Engineer: The target is the Streptomyces conjugal transfer protein TraB: MTEIALTSDQNNYRAVQRKLHIFTQAMDAASSELSVVVRRMYQHAKTVSATADQLGDADGDEKYVDLTNLVAQALTEAAVATARTRNAAMEAAEASKAARESHRNKYAALDDVRTTRTTKTPKPGFWAY

The starting nanobody, numbered sequentially along its chain, is: QVQLQESGGGLVQAGGSLRLSCAASGSTSRIKAMGWYRQAPGKEREFVAGIFSTGKAEYADSVKGRFTISRDNAKNTVYLQMNSLKPEDTAVYYCAVSKDFAGLFLPPFGDDDLYWGQGTQVTVSS

Predicted structure:
């Protein structure tokens, strides 16, 4: 029972470490992808806003100028929402990384005890230890 | 260009309220967004709240539910009603305006496109 318990504890430790690492990587990747989207939406919002100004300068239909400005505002709102989601992914990655470090600091000895034993020592009965 | 004059700052006890005002003058056509940033001692300037000319508003998470931004388009004036003030709200508050939409609400991308006021001190005592 002792041997099975130690192996089970080591497997649980390693599984938690791996799950936290994978989650951190996934959230960092999501954050990077969302940053690209935010930049593109920001650039489109600026372009549409400039288009509305140019139309107004050329005495364009005021209804069209107003609609064009509403599109620029909507793109800006979407960019803000996307940036908030990116920030949430960054925070999740940071929290998961911190949890992984805390878990390692508290429980790493379970893994070290298992991995530093050089033994085939002698005895199984104690393992039954 | 655009000149901004803030008013309404001061000293207030924690839990109290203040109302900031900022009037824009000069070349005010095509102001598309107005808002507020703040800077506490030793910290970087941070977004507080912004409002589109349509009246739709965005808030930093730290002030949501406590602060309300509004604007009077005829006067080119933006207001910040600050309720339930905390010592952490102590800062110089800066009015900001933008002639595009995005610069005010996405600070890393748009700082160069903003017009800034001189700031007004808000101090919240515990």
């Amino acid at each position: 029972m002792t041997e099975i318990a130690l192996t089970s504890d080591q497997n649980n430790y390693r599984a938690v470490q791996r799950k936290l690492h994978i989650f951190t990587q996934a959230m960092d990747a999501a954050s990077s992808e969302l940053s690209v989207v935010v930049r593109r939406m920001y650039q489109h919002a600026k372009t549409v806003s400039a288009t509305a100004d140019q139309l107004g300068d050329a005495d364009g239909d005021e209804k069209y100028v107003d609609l064009t400005n509403l599109v620029a505002q909507a793109l800006t709102e979407a960019a803000v929402a996307t940036a908030r989601t990116r920030n949430a992914a960054m925070e999740a990655a940071e929290a998961s990384k911190a949890a992984r470090e805390s878990h390692r600091n508290k429980y790493a000895a379970l893994d070290d005890v298992r991995t530093t034993r050089t033994t085939k020592t002698p005895k199984p009965g104690f393992w039954a230890y | 260009q655009v000149q901004l004059q803030e008013s309404g700052g001061g000293l207030v006890q924690a839990g109290g309220s203040l109302r900031l005002s900022c009037a824009a003058s000069g070349s005010t056509s095509r102001i598309k967004a107005m808002g507020w940033y703040r800077q506490a001692p030793g910290k970087e300037r941070e977004f507080v709240a912004g409002i589109f000319s349509t009246g739709k508003a965005e808030y930093a998470d730290s002030v949501k539910g406590r602060f309300t931004i509004s604007r009077d388009n005829a006067k080119n004036t933006v207001y910040l009603q600050m309720n339930s003030l905390k010592p952490e709200d102590t800062a110089v508050y800066y009015c900001a305006v933008s002639k595009d939409f995005a610069g005010l609400f996405l600070p890393p991308f748009g700082d160069d496109d903003l017009y800034w006021g001189q700031g007004t001190q808000v101090t919240v005592s515990s």

Analyst: All structures here are predicted, and the binding outcomes are computed from them rather than measured.

Engineer: The first trial changes the binder's F to L at position 52 and E to D at 58, both in CDR2. Would it lose grip?

Analyst: Yes, its predicted grip loosens. F52 lies against the target's Q73, T76 and E77, whereas leucine reaches only Q73. D58 keeps the salt bridge to target R84, so losing the broad ring is the likelier cause.

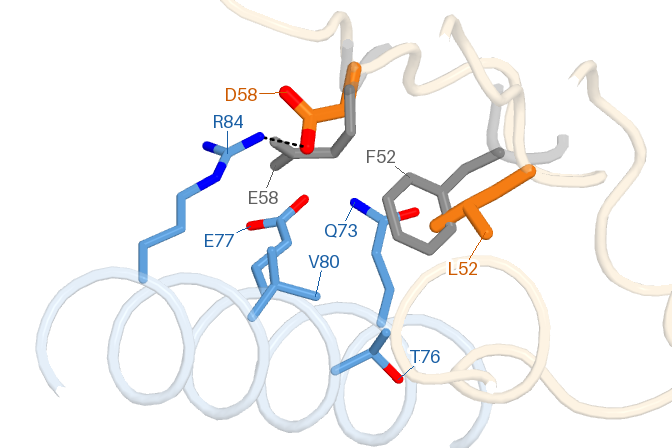
Positions 52 and 58 near Q73, T76, E77 and R84, with old side chains gray, new ones orange and target residues blue. In every panel, a dashed line is a polar contact in that particular model; the text follows the consensus of the predictions, so the two can differ.

Engineer: Are F to E at 109 and D to P at 113, in CDR3, likely to hurt the interaction?

Analyst: Yes, they are predicted to hurt. Glutamate pairs with target R39 but gives up the ring's packing on V38, R39 and Y42. Proline loses the salt bridge to target K46. Either replacement could be responsible.

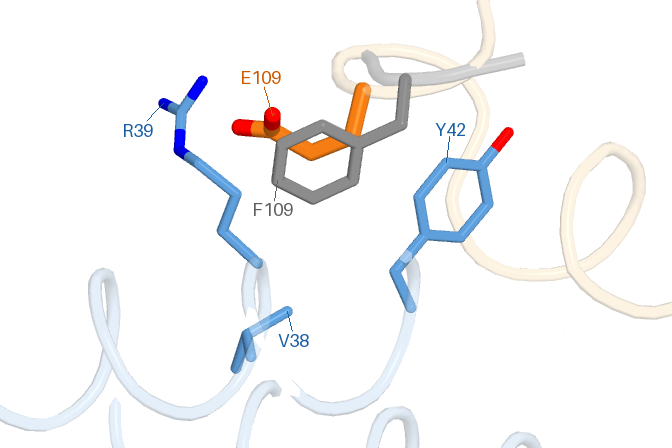
F to E at 109, beside target V38, R39 and Y42.

Engineer: Determine whether binding rises after G to S at 103 and L to I at 106.

Analyst: No, predicted binding stays about flat. In CDR3, serine adds a hydrogen bond to target Y42, which glycine hardly reaches. Isoleucine retains leucine's contacts with Y42 and A79 but loses V80. The changes may offset each other.

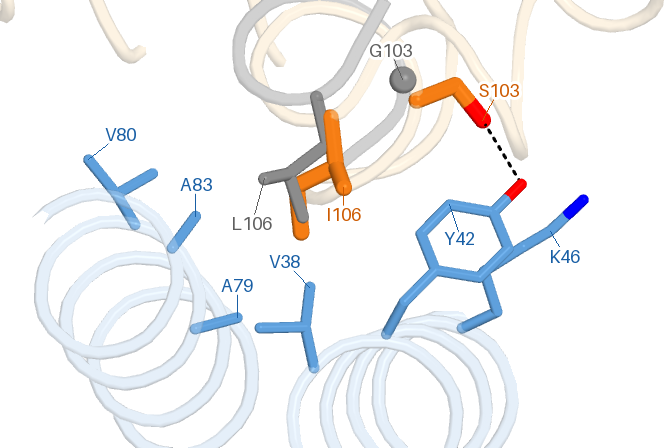
Serine 103 and isoleucine 106 near target Y42, A79 and V80.

Engineer: Is L to E at 106 with F to R at 109 an upgrade?

Analyst: No, a predicted downgrade. Glutamate keeps target Y42 but leaves A79 and V80, a nonpolar patch that may disfavor charge. Arginine only grazes target R39, and binder D113 loses its salt bridge.

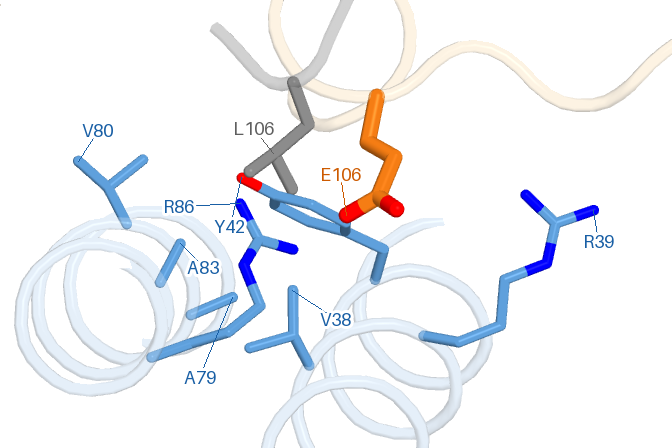
L to E at 106, near target Y42, A79 and V80.

Engineer: Do F to P at 105 and F to W at 109 improve complementarity?

Analyst: No, modelled binding worsens sharply. Position 105 moves from target T76 to V80, and tryptophan, despite its size, only brushes R39. Proline might distort CDR3, but the contacts alone don't explain so large a drop.

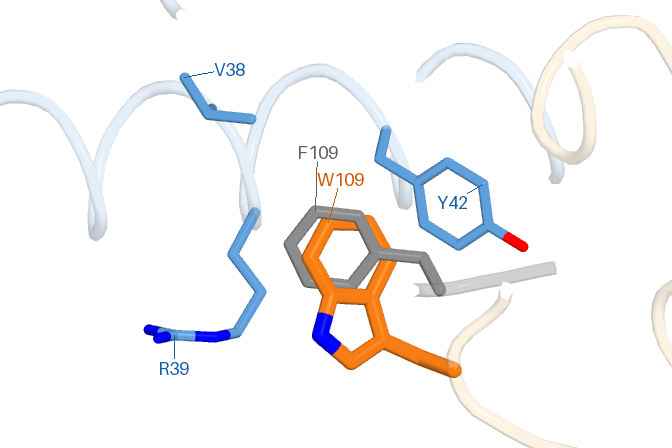
F to W at 109, beside target V38, R39 and Y42.

Engineer: With D to G at 100 and F to R at 109, would the binder lose grip?

Analyst: No, its computed grip stays about the same. Position 100, in CDR3, makes little contact either way. Arginine finds no stable partner, and binder D113 again loses target K46. Apparently both that bridge and the F109 ring can be spared here.

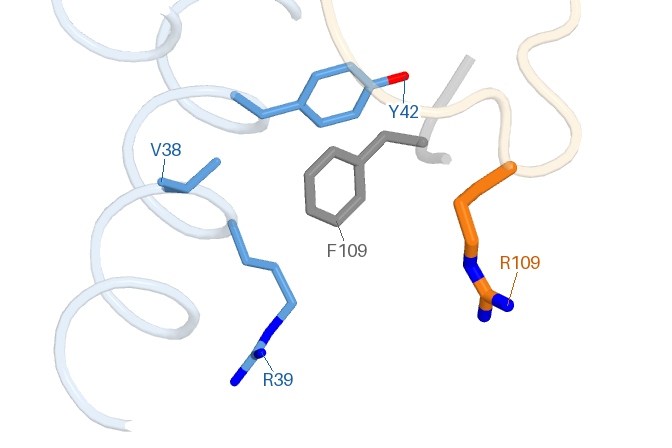
F to R at 109, with target V38, R39 and Y42.

Engineer: Are T to L at 54 and F to L at 105 likely to hurt?

Analyst: No, the predicted interaction is much the same. In CDR2, position 54 trades a hydrogen bond to target Q73 for packing on N69 and L70, while 105 shifts from T76 to V80. Binder K32 loses its hydrogen bonds to target S49, but binder D100 gains one to Y42, perhaps compensating.

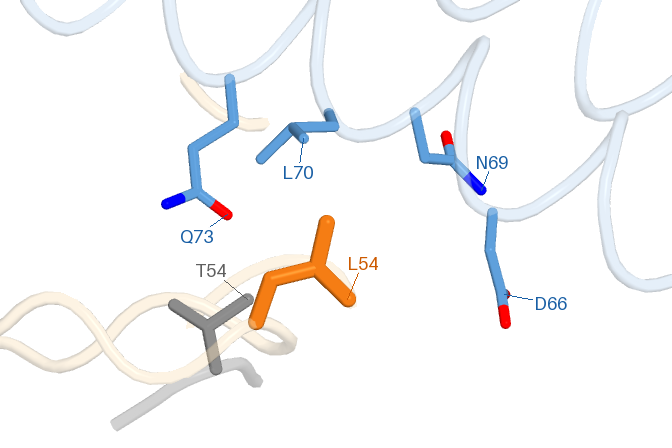
T to L at 54, near target N69, L70 and Q73.

Engineer: Determine whether binding rises after F to N at 101 and F to P at 109.

Analyst: Yes, predicted binding rises, making this the running best. In CDR3, F101 rests on a largely polar patch of target helices: S49, N69, A72, Q73 and T76. Asparagine hydrogen-bonds to S49 and N69, while its backbone bonds to S49 and T76. Proline makes no lasting contact. The polar match plausibly helps, though neither replacement appears alone.

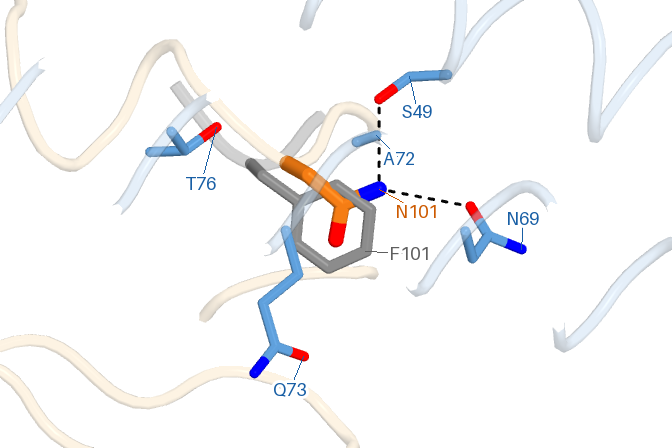
F to N at 101, among target S49, N69, A72, Q73 and T76.

Engineer: On that design, is G to M at 103 with L to Q at 106 an upgrade?

Analyst: Yes, a predicted upgrade, and the new running best. Methionine lies against target Y42 and K46, where glycine offers almost nothing. Glutamine keeps Y42 but releases A79 and V80. Binder A102 gains contact with A45 and K46, and the F105 backbone bonds to Y42, suggesting that CDR3 settles more snugly.

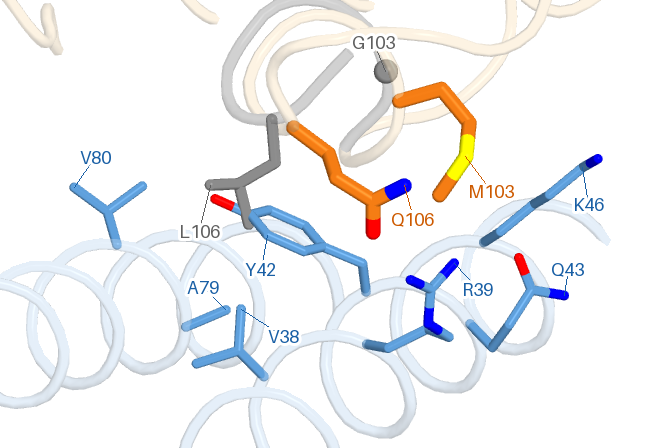
Methionine 103 and glutamine 106 near target Y42, K46, A79 and V80.

Engineer: Carrying those forward, do K to Q at 32 and F to M at 105 improve complementarity?

Analyst: No, predicted binding is far worse, with no reliable placement of the binder. K32, in CDR1, forms a salt bridge with target D53 and hydrogen bonds with S49 and N69. Glutamine lacks its charge, and methionine removes the ring against T76. Either loss might matter.

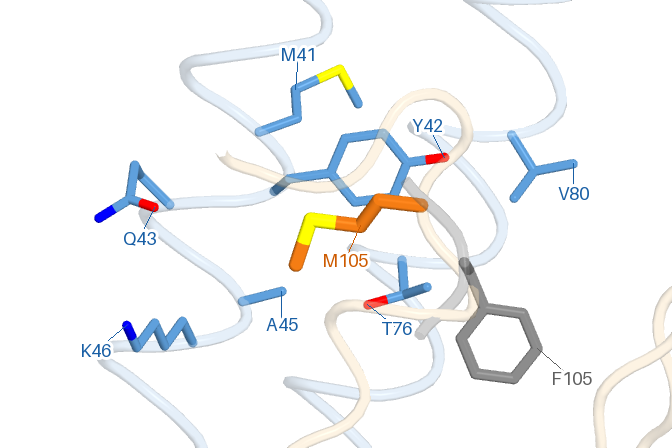
F to M at 105, overlaid on the earlier pose near target Y42 and T76.

Engineer: With R to K at 30 and F to L at 52, would it lose grip?

Analyst: Yes, its predicted grip loosens greatly, and the binding position becomes uncertain. R30, in CDR1, bridges target D53 and D57. Lysine keeps the charge but lacks arginine's broad, forked tip. Leucine at 52 also features in an earlier setback, so lysine may not be the cause.

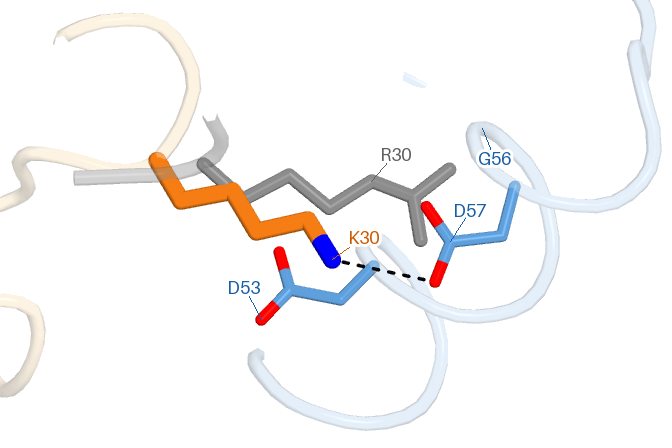
R to K at 30, near target D53, G56 and D57.

Engineer: Are D to N at 100 and F to I at 105 likely to hurt?

Analyst: Yes, the prediction is much worse. Asparagine stays against target K46 and adds a backbone bond to S49. Isoleucine packs against Y42, A79 and V80, but loses T76 and the backbone bond to Y42. Binder N101 also loses its bond to N69, and M103 leaves Y42, suggesting a disturbed loop.

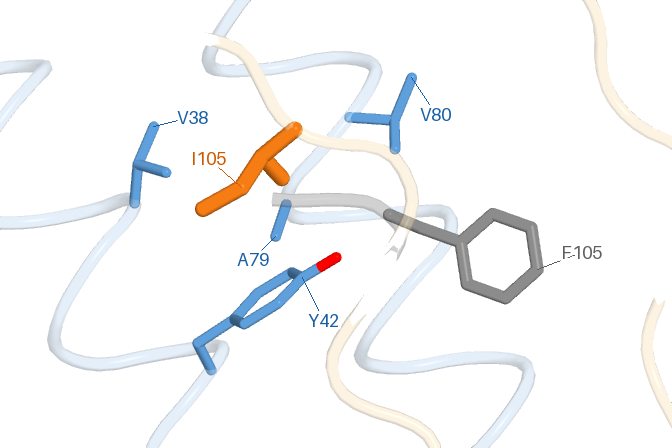
F to I at 105, with the old binder overlaid on the new pose, near target Y42, A79 and V80.

Engineer: Determine whether binding rises after D to N at 100 and N to T at 101.

Analyst: No, computed binding stays roughly flat. N100 adds a hydrogen bond to the backbone of target K46. Threonine loses the bonds to N69 and T76 but keeps those to S49 and packs against A72 and Q73. Since N100 is tolerated here, isoleucine is the likelier problem in the previous trial.

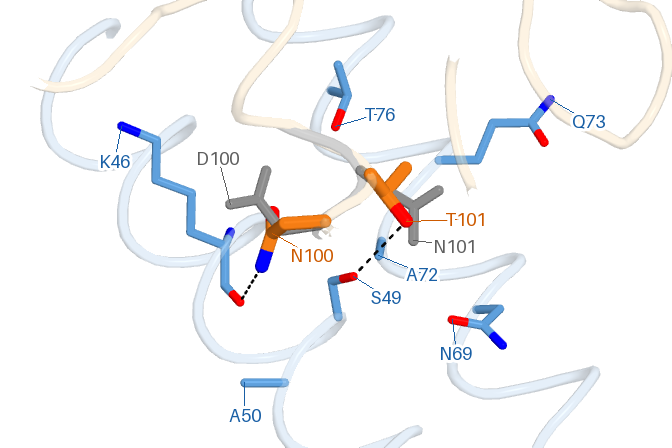
Asparagine 100 and threonine 101 near target K46, S49, N69 and A72.

Engineer: Is K to M at 56 with D to L at 113 an upgrade?

Analyst: No, a large predicted downgrade, with no dependable binding arrangement. Both remove charges that form salt bridges: binder K56, in CDR2, with target E77, and binder D113 with target K46. The latter bridge is dispensable in an earlier trial, which tentatively points to K56.

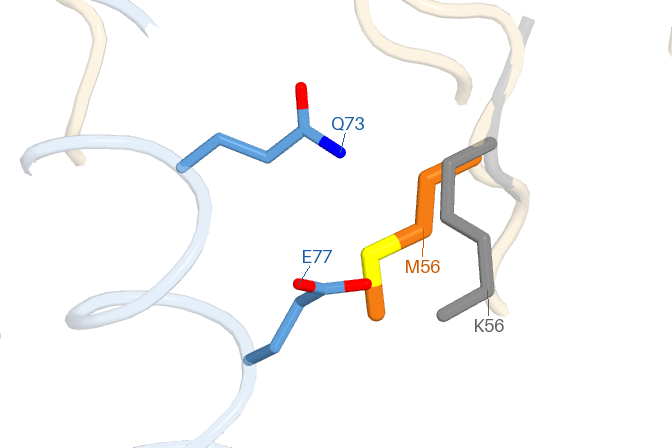
K to M at 56, overlaid on the earlier pose beside target Q73 and E77.

Engineer: Do R to Y at 30 and K to E at 32 improve complementarity?

Analyst: No, modelled binding worsens greatly, and the binder sits differently. Tyrosine has no consistent contact, while glutamate pairs with target K46 and touches Y42. Removing both positive charges facing target D53 and D57, and adding a negative one, probably makes the original placement unfavorable.

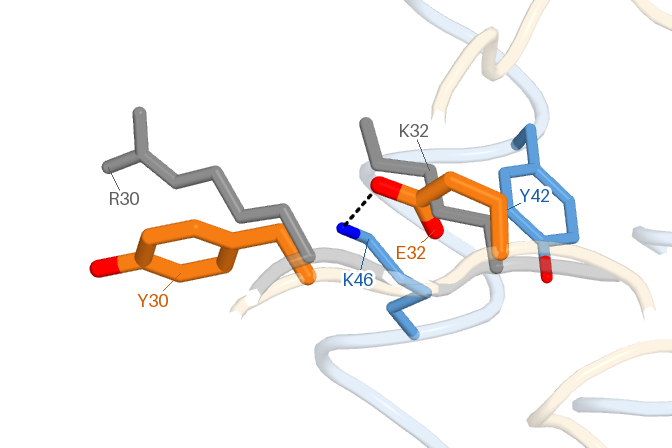
Tyrosine 30 and glutamate 32, with the old binder overlaid on the new pose, near target Y42 and K46.

Engineer: Which design is best overall?

Analyst: The one carrying N101, M103, Q106 and P109, with a confidently predicted interface and better predicted binding than the start: QVQLQESGGGLVQAGGSLRLSCAASGSTSRIKAMGWYRQAPGKEREFVAGIFSTGKAEYADSVKGRFTISRDNAKNTVYLQMNSLKPEDTAVYYCAVSKDNAMLFQPPPGDDDLYWGQGTQVTVSS

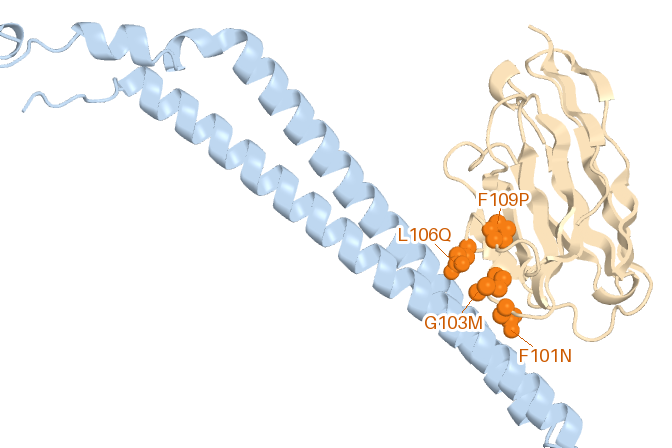
The final complex, with the target pale blue, the binder pale orange and changed side chains as orange spheres.

Engineer: What does this target want from a binder?

Analyst: The predictions favor positive side chains facing its acidic residues: R30 and K32 at D53 and D57, and K56 at E77. They favor F52 across target Q73, T76 and E77, and an acidic residue at 58 facing R84. In CDR3, they favor a small hydrogen-bonding residue at 101 near target S49, and methionine at 103 with glutamine at 106 against Y42. F105 is safest retained, although leucine is tolerated once, while 109 needs no aromatic ring.

Because replacements come in pairs, individual roles remain inferences. Still, the predictions argue against removing those positive charges, shrinking F52, or putting proline, methionine or isoleucine at 105.